# Mutating a nanobody against a RelE/ParE toxin

The target is a type II toxin-antitoxin system RelE/ParE family toxin from Lactococcus hodotermopsidis.

Target sequence: MRMLVTDSFYEDYNGIIKFLIENNATQKYIAKVESEIKQALDSIEESPYGNPKIEDTPFRKKIRFKYITLYVIYDEFVRVARVFHEKEDWINELD

Starting nanobody, numbered sequentially along the chain: EVQLVESGGGVVQPGGSLRLSCVASRINFIPLLMAWYRQTPGNQRDWLATIGLYGTTDYADSVKGRFTVSRDNAKNTVYLQMNSLRPEDTALYYCRDFGGKYWGQGTLVTVSS

Co-folded model of the target and the binder:
Amino acid sequence: MRMLVTDSFYEDYNGIIKFLIENNATQKYIAKVESEIKQALDSIEESPYGNPKIEDTPFRKKIRFKYITLYVIYDEFVRVARVFHEKEDWINELD
Amino acid sequence: EVQLVESGGGVVQPGGSLRLSCVASRINFIPLLMAWYRQTPGNQRDWLATIGLYGTTDYADSVKGRFTVSRDNAKNTVYLQMNSLRPEDTALYYCRDFGGKYWGQGTLVTVSS
């Protein structure tokens, strides 16, 4: 299934990395975070129906490491919308 | 404001190679997630490759195996190594910083036989 990664996802991604830099995370830890987010995207592409749907929304969530990736399945493609740290109040960031 | 400056474009024969550079022009700015795009006249910009701060990369199928994105964080520079160039790779090439939503000026690559 074709996967479309949105600008909003990339903005969230950069926000995560910026937060880690500002809090003196090591390069090794930041590289780990980047790798885990990439692997979440790979997992969504391979098995888009393999993750739970969020009740009363069109979103599904993929949890990997400490991050939650939100996406929507359409007829012919998957739209990857957002990524948040597990401790963020991300449910209030949904439309 | 961050300005991105692409360089390294030029004219090359099919099968040739070029290395593009993208330099951030603001001191104390560190590009985070960066990408390369290309554009032909009358068309939208096509995504080619993305690189994270510490080397996580992704590629469009059309360039996978031929193009390699890399970065030198000490120089605030992102590179695109383009190998096995084809006439259809002729385009204006752009880098993009997603954090600041900035685009570069573009550098022209012409592959002609």

Every structure and effect on binding here is a computational prediction, not a measurement.

## CDR1 and CDR3 around target Tyr10 and Asn14

Q: Binder Leu33 packs against target Tyr10 and Tyr13, and its backbone hydrogen-bonds to Asn14. Could you tell me whether Leu33→Ile improves affinity?

A: No, predicted affinity drops sharply, with no reliable pose. Isoleucine branches close to the backbone, which may fit poorly here.

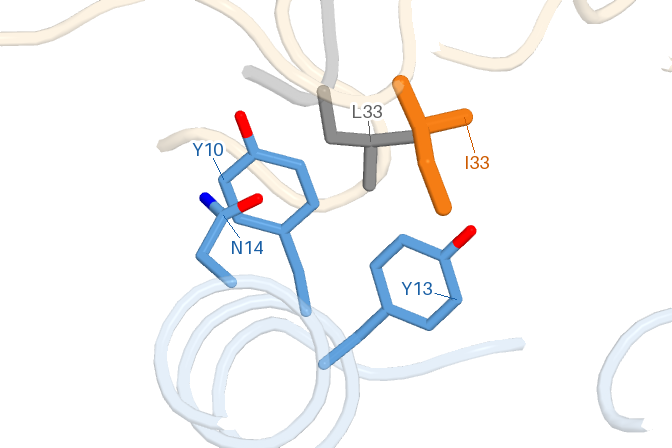
Leu33→Ile near target Tyr10, Tyr13 and Asn14, with the old side chain gray, the new one orange and target residues blue. Throughout, dashed lines are the polar contacts of just the one model drawn; the description keeps to bonds found in a majority of the models.

Q: Binder Leu32 rests on target Asn14 and Lys18. Would Leu32→Asn make the binder better?

A: Probably not; it looks far worse, and the nanobody cannot be placed confidently. Asparagine may shed water without finding partners for its amide.

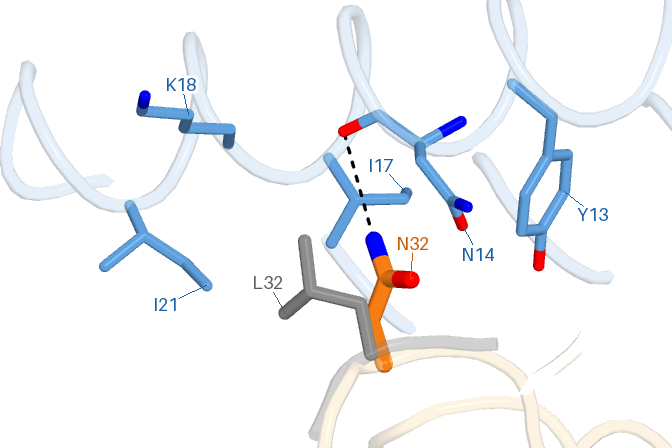
Leu32→Asn near target Asn14, Ile17 and Lys18.

Q: Binder Phe98 leans on target Tyr10. Does Phe98→Ile improve binding, or is it a liability?

A: It's a large predicted liability. No dependable pose emerges, so the contacts offer no explanation.

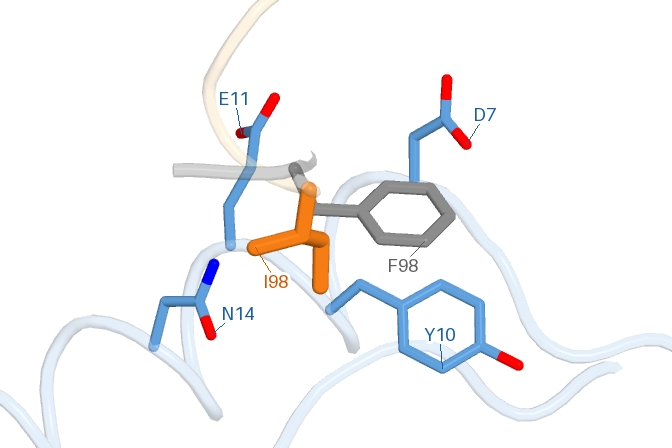
Phe98→Ile, laid onto the earlier pose, near target Asp7 and Tyr10.

Q: At the same contact with target Tyr10, does Phe98→Leu raise affinity?

A: Yes, predicted affinity improves greatly, and this becomes the working design. Leu98 still meets Tyr10. Binder Lys101 gains packing on target Asp7, while binder Leu33 loses its hydrogen bond to target Asn14. Since leucine and isoleucine are isomers, shape seems to matter more than greasiness.

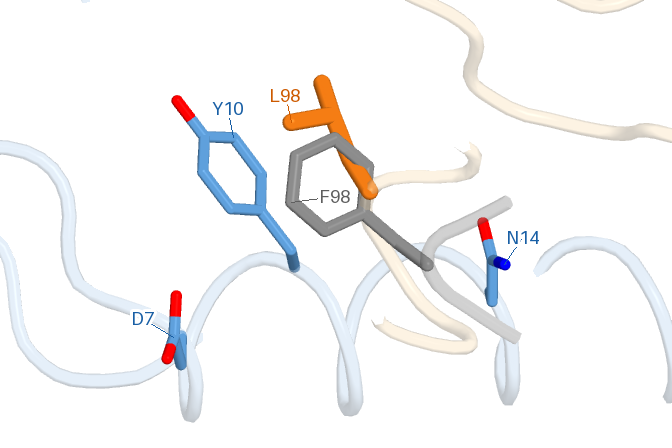
Phe98→Leu near target Asp7, Tyr10 and Asn14.

Q: Binder Leu32 now touches target Asn14, Ile17 and Lys18. Would Leu32→Ile make the binder better?

A: Probably, yes: it is plainly better in the prediction and joins the working design. Ile32 packs on target Tyr13, Asn14 and Ile17, perhaps settling more snugly against the helix.

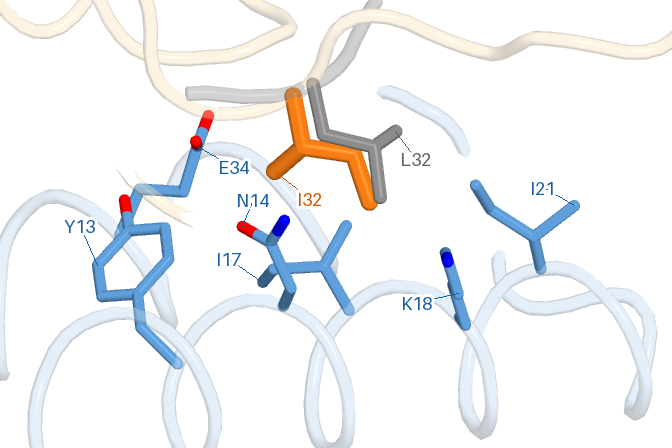
Leu32→Ile near target Tyr13, Asn14, Ile17 and Lys18.

## Around target Glu34 and the neighboring helix

Q: Binder Thr56 contacts target Glu34 and Lys38, while binder Lys101 touches target Asp7 and forms a salt bridge with Glu11. Does Thr56→Tyr/Lys101→Asn help binding, or is it a liability?

A: It improves predicted binding, and both mutations are kept. Tyr56 holds the old contacts and adds target Tyr13 and Leu41; Asn101 only grazes Asp7. Binder Gly55 gains backbone hydrogen bonds to target Glu34 and Ser35, and binder Asp58 no longer sits close to the like-charged target Asp42. The ring's wider reach may outweigh the lost salt bridge, but neither mutation can be credited alone.

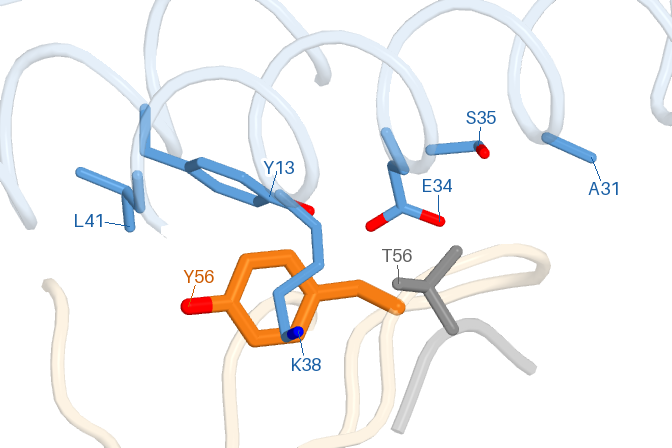
Thr56→Tyr near target Tyr13, Glu34, Lys38 and Leu41.

Q: Binder Leu53 packs on target Ile21, and its backbone hydrogen-bonds to Glu34. Can you tell whether Leu53→Asn improves affinity?

A: No, predicted affinity drops, so Leu53 stays. The hydrogen bond survives but the Ile21 contact disappears, suggesting that this nonpolar spot prefers a nonpolar partner.

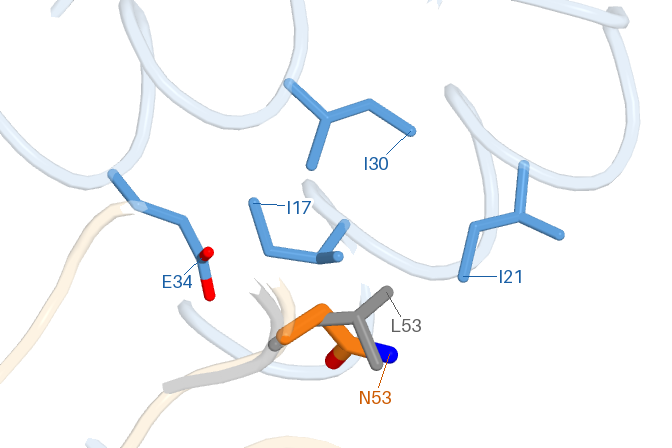
Leu53→Asn near target Ile21 and Glu34.

Q: Binder Ile32 lies against target Tyr13, Asn14, Ile17 and Lys18. Would Ile32→Ser make a better binder?

A: Probably not; it looks about unchanged, and Ile32 stays. Serine still touches Tyr13 and Ile17 and hydrogen-bonds to Asn14, which may offset the lost bulk. Polarity alone is therefore unlikely to explain the asparagine result, though that came in an earlier design.

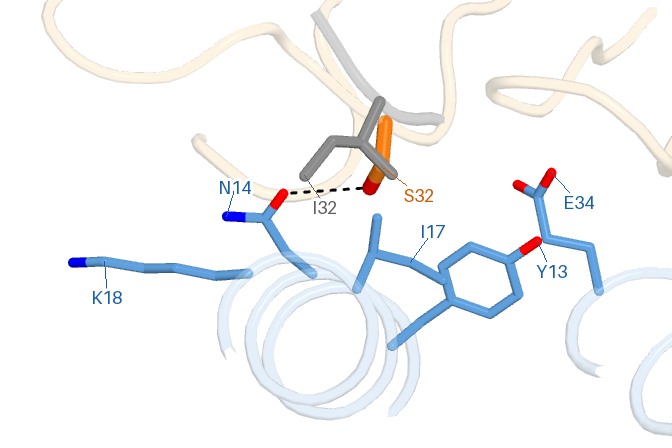
Ile32→Ser near target Tyr13, Asn14 and Ile17.

Q: Binder Tyr56 spans target Tyr13, Glu34, Lys38 and Leu41, and binder Asn101 brushes target Asp7. Is Tyr56→Asp/Asn101→His an improvement or a liability?

A: It's a severe predicted liability, leaving no trustworthy pose. Replacing a broad ring with a negative charge near Glu34 is a plausible cause, though histidine may share the blame.

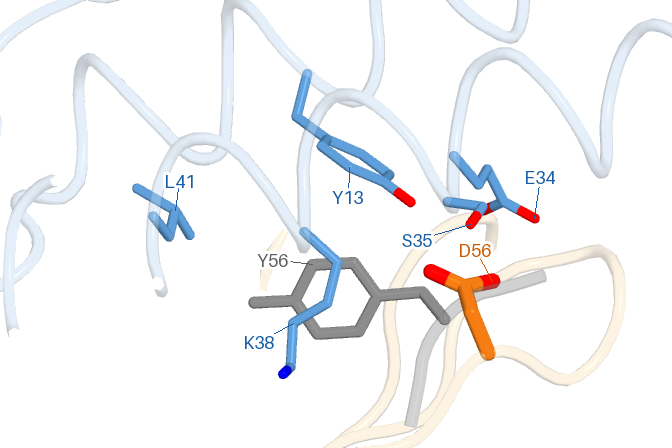
Tyr56→Asp, laid onto the earlier pose, near target Tyr13, Glu34, Lys38 and Leu41.

## Contacts at binder positions 33, 54 and 58

Q: Binder Leu33 sits against target Tyr10 and Tyr13. Does Leu33→Phe increase affinity?

A: No, predicted affinity is steady, and Leu33 remains. Phenylalanine meets the same two tyrosines, so there seems to be room for a ring but no reward for it.

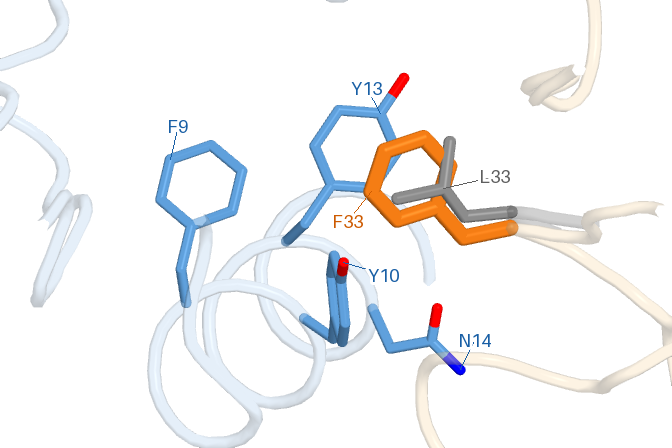
Leu33→Phe near target Tyr10 and Tyr13.

Q: Binder Tyr54 covers target Gln27, Ile30 and Ala31, with a backbone hydrogen bond to Glu34. Would Tyr54→Phe make the binder better?

A: Probably not; it looks far worse. The pose shifts, Phe54 keeps only Ile30 and the Glu34 bond, and binder Gly55 loses its bond to target Ser35. The hydroxyl may help seat the loop, although it has no identified hydrogen bond of its own.

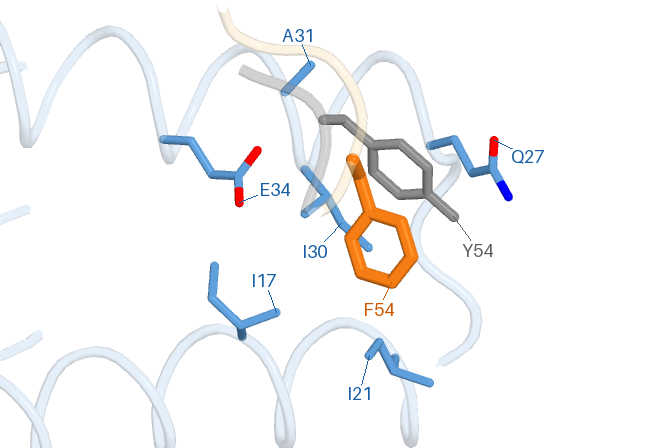
Tyr54→Phe near target Gln27, Ile30, Ala31 and Glu34.

Q: Returning to binder Leu33, against target Tyr10 and Tyr13, does Leu33→Tyr help binding or hurt it?

A: It's a major predicted liability. Both contacts persist, but binder Gly55 loses its bond to target Ser35, and binder Tyr56 leaves target Leu41. Since phenylalanine is tolerated, the added hydroxyl probably fits badly and disturbs CDR2.

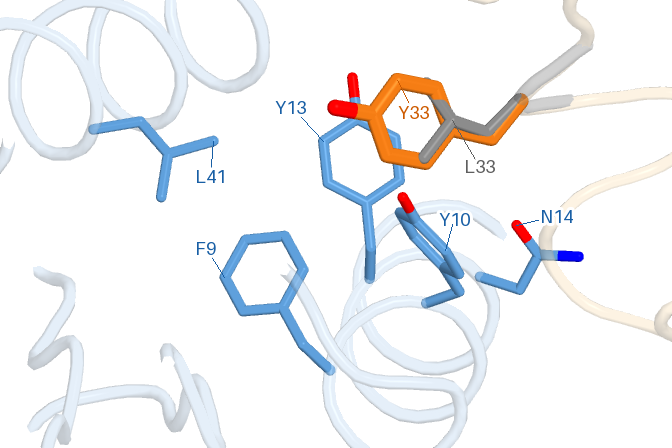
Leu33→Tyr near target Tyr10, Tyr13 and Leu41.

Q: Binder Tyr54 meets target Gln27, Ile30, Ala31 and Glu34, and binder Asp58 packs on target Lys38. Could you say whether Tyr54→Phe/Asp58→Asn improves affinity?

A: No, predicted affinity drops, though less than with Tyr54→Phe alone. Phe54 keeps its contacts this time, while Asn58 only skims target Met3 and Lys38. Binder Gly55 again loses its bond to target Ser35, a possible cost common to both Phe54 variants.

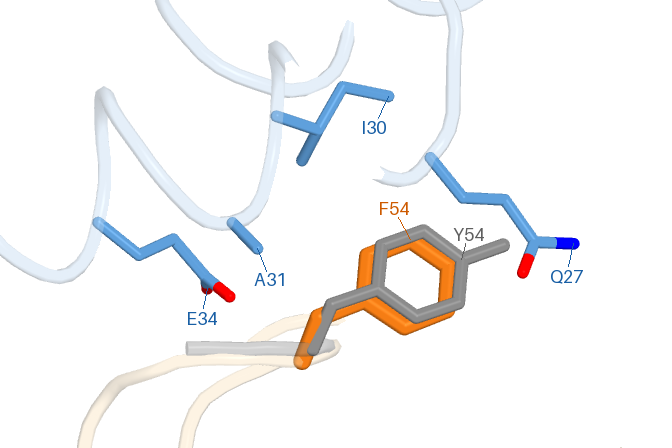
Tyr54→Phe near target Gln27, Ile30, Ala31 and Glu34.

Q: Would Asp58→Asn by itself, at the contact with target Lys38, make the binder better?

A: Probably not; it looks worse, so Asp58 stays. Asparagine still packs on Lys38, and the contacts don't explain the drop. Lost attraction to the positive lysine is one possibility.

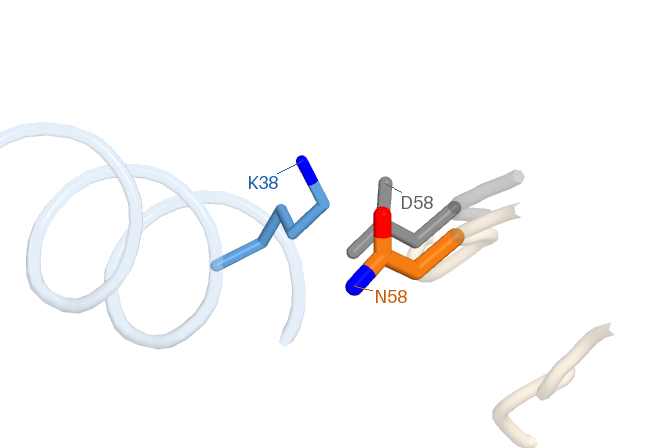
Asp58→Asn near target Lys38.

## Contacts with target Tyr10 and Ile21

Q: Binder Leu98 rests on target Tyr10. Does Leu98→Tyr improve binding, or is it a liability?

A: It's a large predicted liability. The nanobody shifts, and Tyr98 lands on target Lys38 and Leu41, hydrogen-bonding to Asp42. Binder Phe29 picks up target Tyr10, while binder Ile32 trades target Asn14, Ile17 and Lys18 for Phe9 and Tyr10. A ring may be too bulky for the original site, consistent with leucine outperforming phenylalanine.

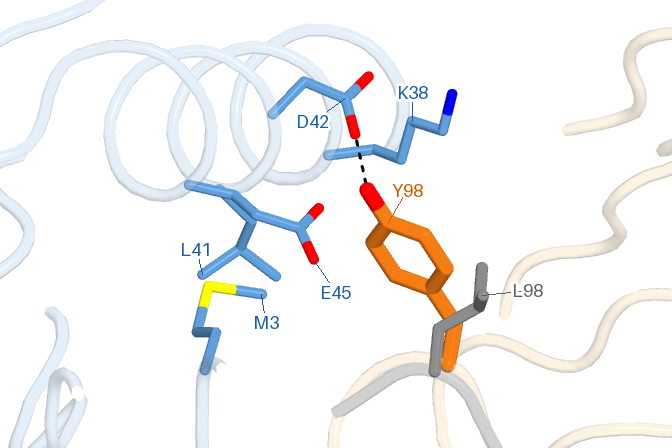
Leu98→Tyr, with the old binder laid onto the new pose, near target Lys38, Leu41 and Asp42.

Q: Binder Leu53 contacts target Ile21 and Glu34, and binder Leu98 contacts target Tyr10. Does Leu53→Asn/Leu98→Met improve affinity?

A: No, predicted affinity drops steeply. Asn53 again keeps the Glu34 bond but loses Ile21, Met98 still touches Tyr10, and binder Gly55 loses its bond to target Ser35. The fall exceeds that of Leu53→Asn alone, suggesting that flexible methionine adds a cost in this combination.

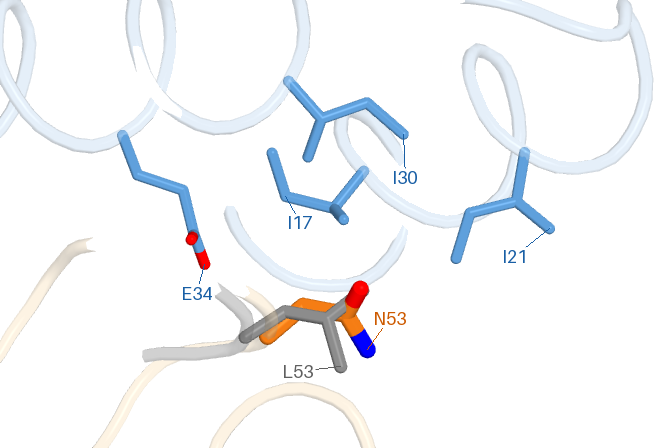
Leu53→Asn near target Ile21 and Glu34.

## What this target wants

The best design carries Leu32→Ile/Thr56→Tyr/Phe98→Leu/Lys101→Asn. It is predicted to bind far better than the start, with a confidently modelled interface.

Final sequence: EVQLVESGGGVVQPGGSLRLSCVASRINFIPILMAWYRQTPGNQRDWLATIGLYGYTDYADSVKGRFTVSRDNAKNTVYLQMNSLRPEDTALYYCRDLGGNYWGQGTLVTVSS

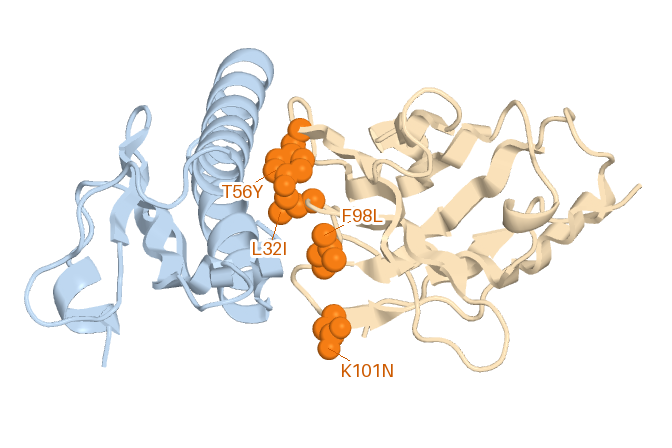
The final complex, with the target pale blue, the binder pale orange and side chains that differ from the start as orange spheres.

The predictions favor closely fitted packing on the target's helices. Against target Tyr10, they prefer leucine at binder position 98 and leucine or phenylalanine at 33. Binder position 32 takes isoleucine or serine beside target Tyr13, Asn14 and Ile17.

In CDR2, they favor binder Leu53 on target Ile21, Tyr54 over target Gln27, Ile30 and Ala31, and Asp58 beside target Lys38. Binder Tyr56, reaching target Tyr13 and Leu41, is supported only together with Asn101. The loop's backbone bonds to target Glu34 and Ser35 look worth preserving. Binder Arg96 forms a salt bridge with target Asp7 but is untested, while the bridge to target Glu11 appears dispensable.

On the binder, the predictions discourage isoleucine or tyrosine at 33 and 98, asparagine at 32, 53 and 58, phenylalanine at 54, and the pairs Asp56/His101 and Asn53/Met98. Even a moved methyl group or a single hydroxyl can change the computed outcome greatly.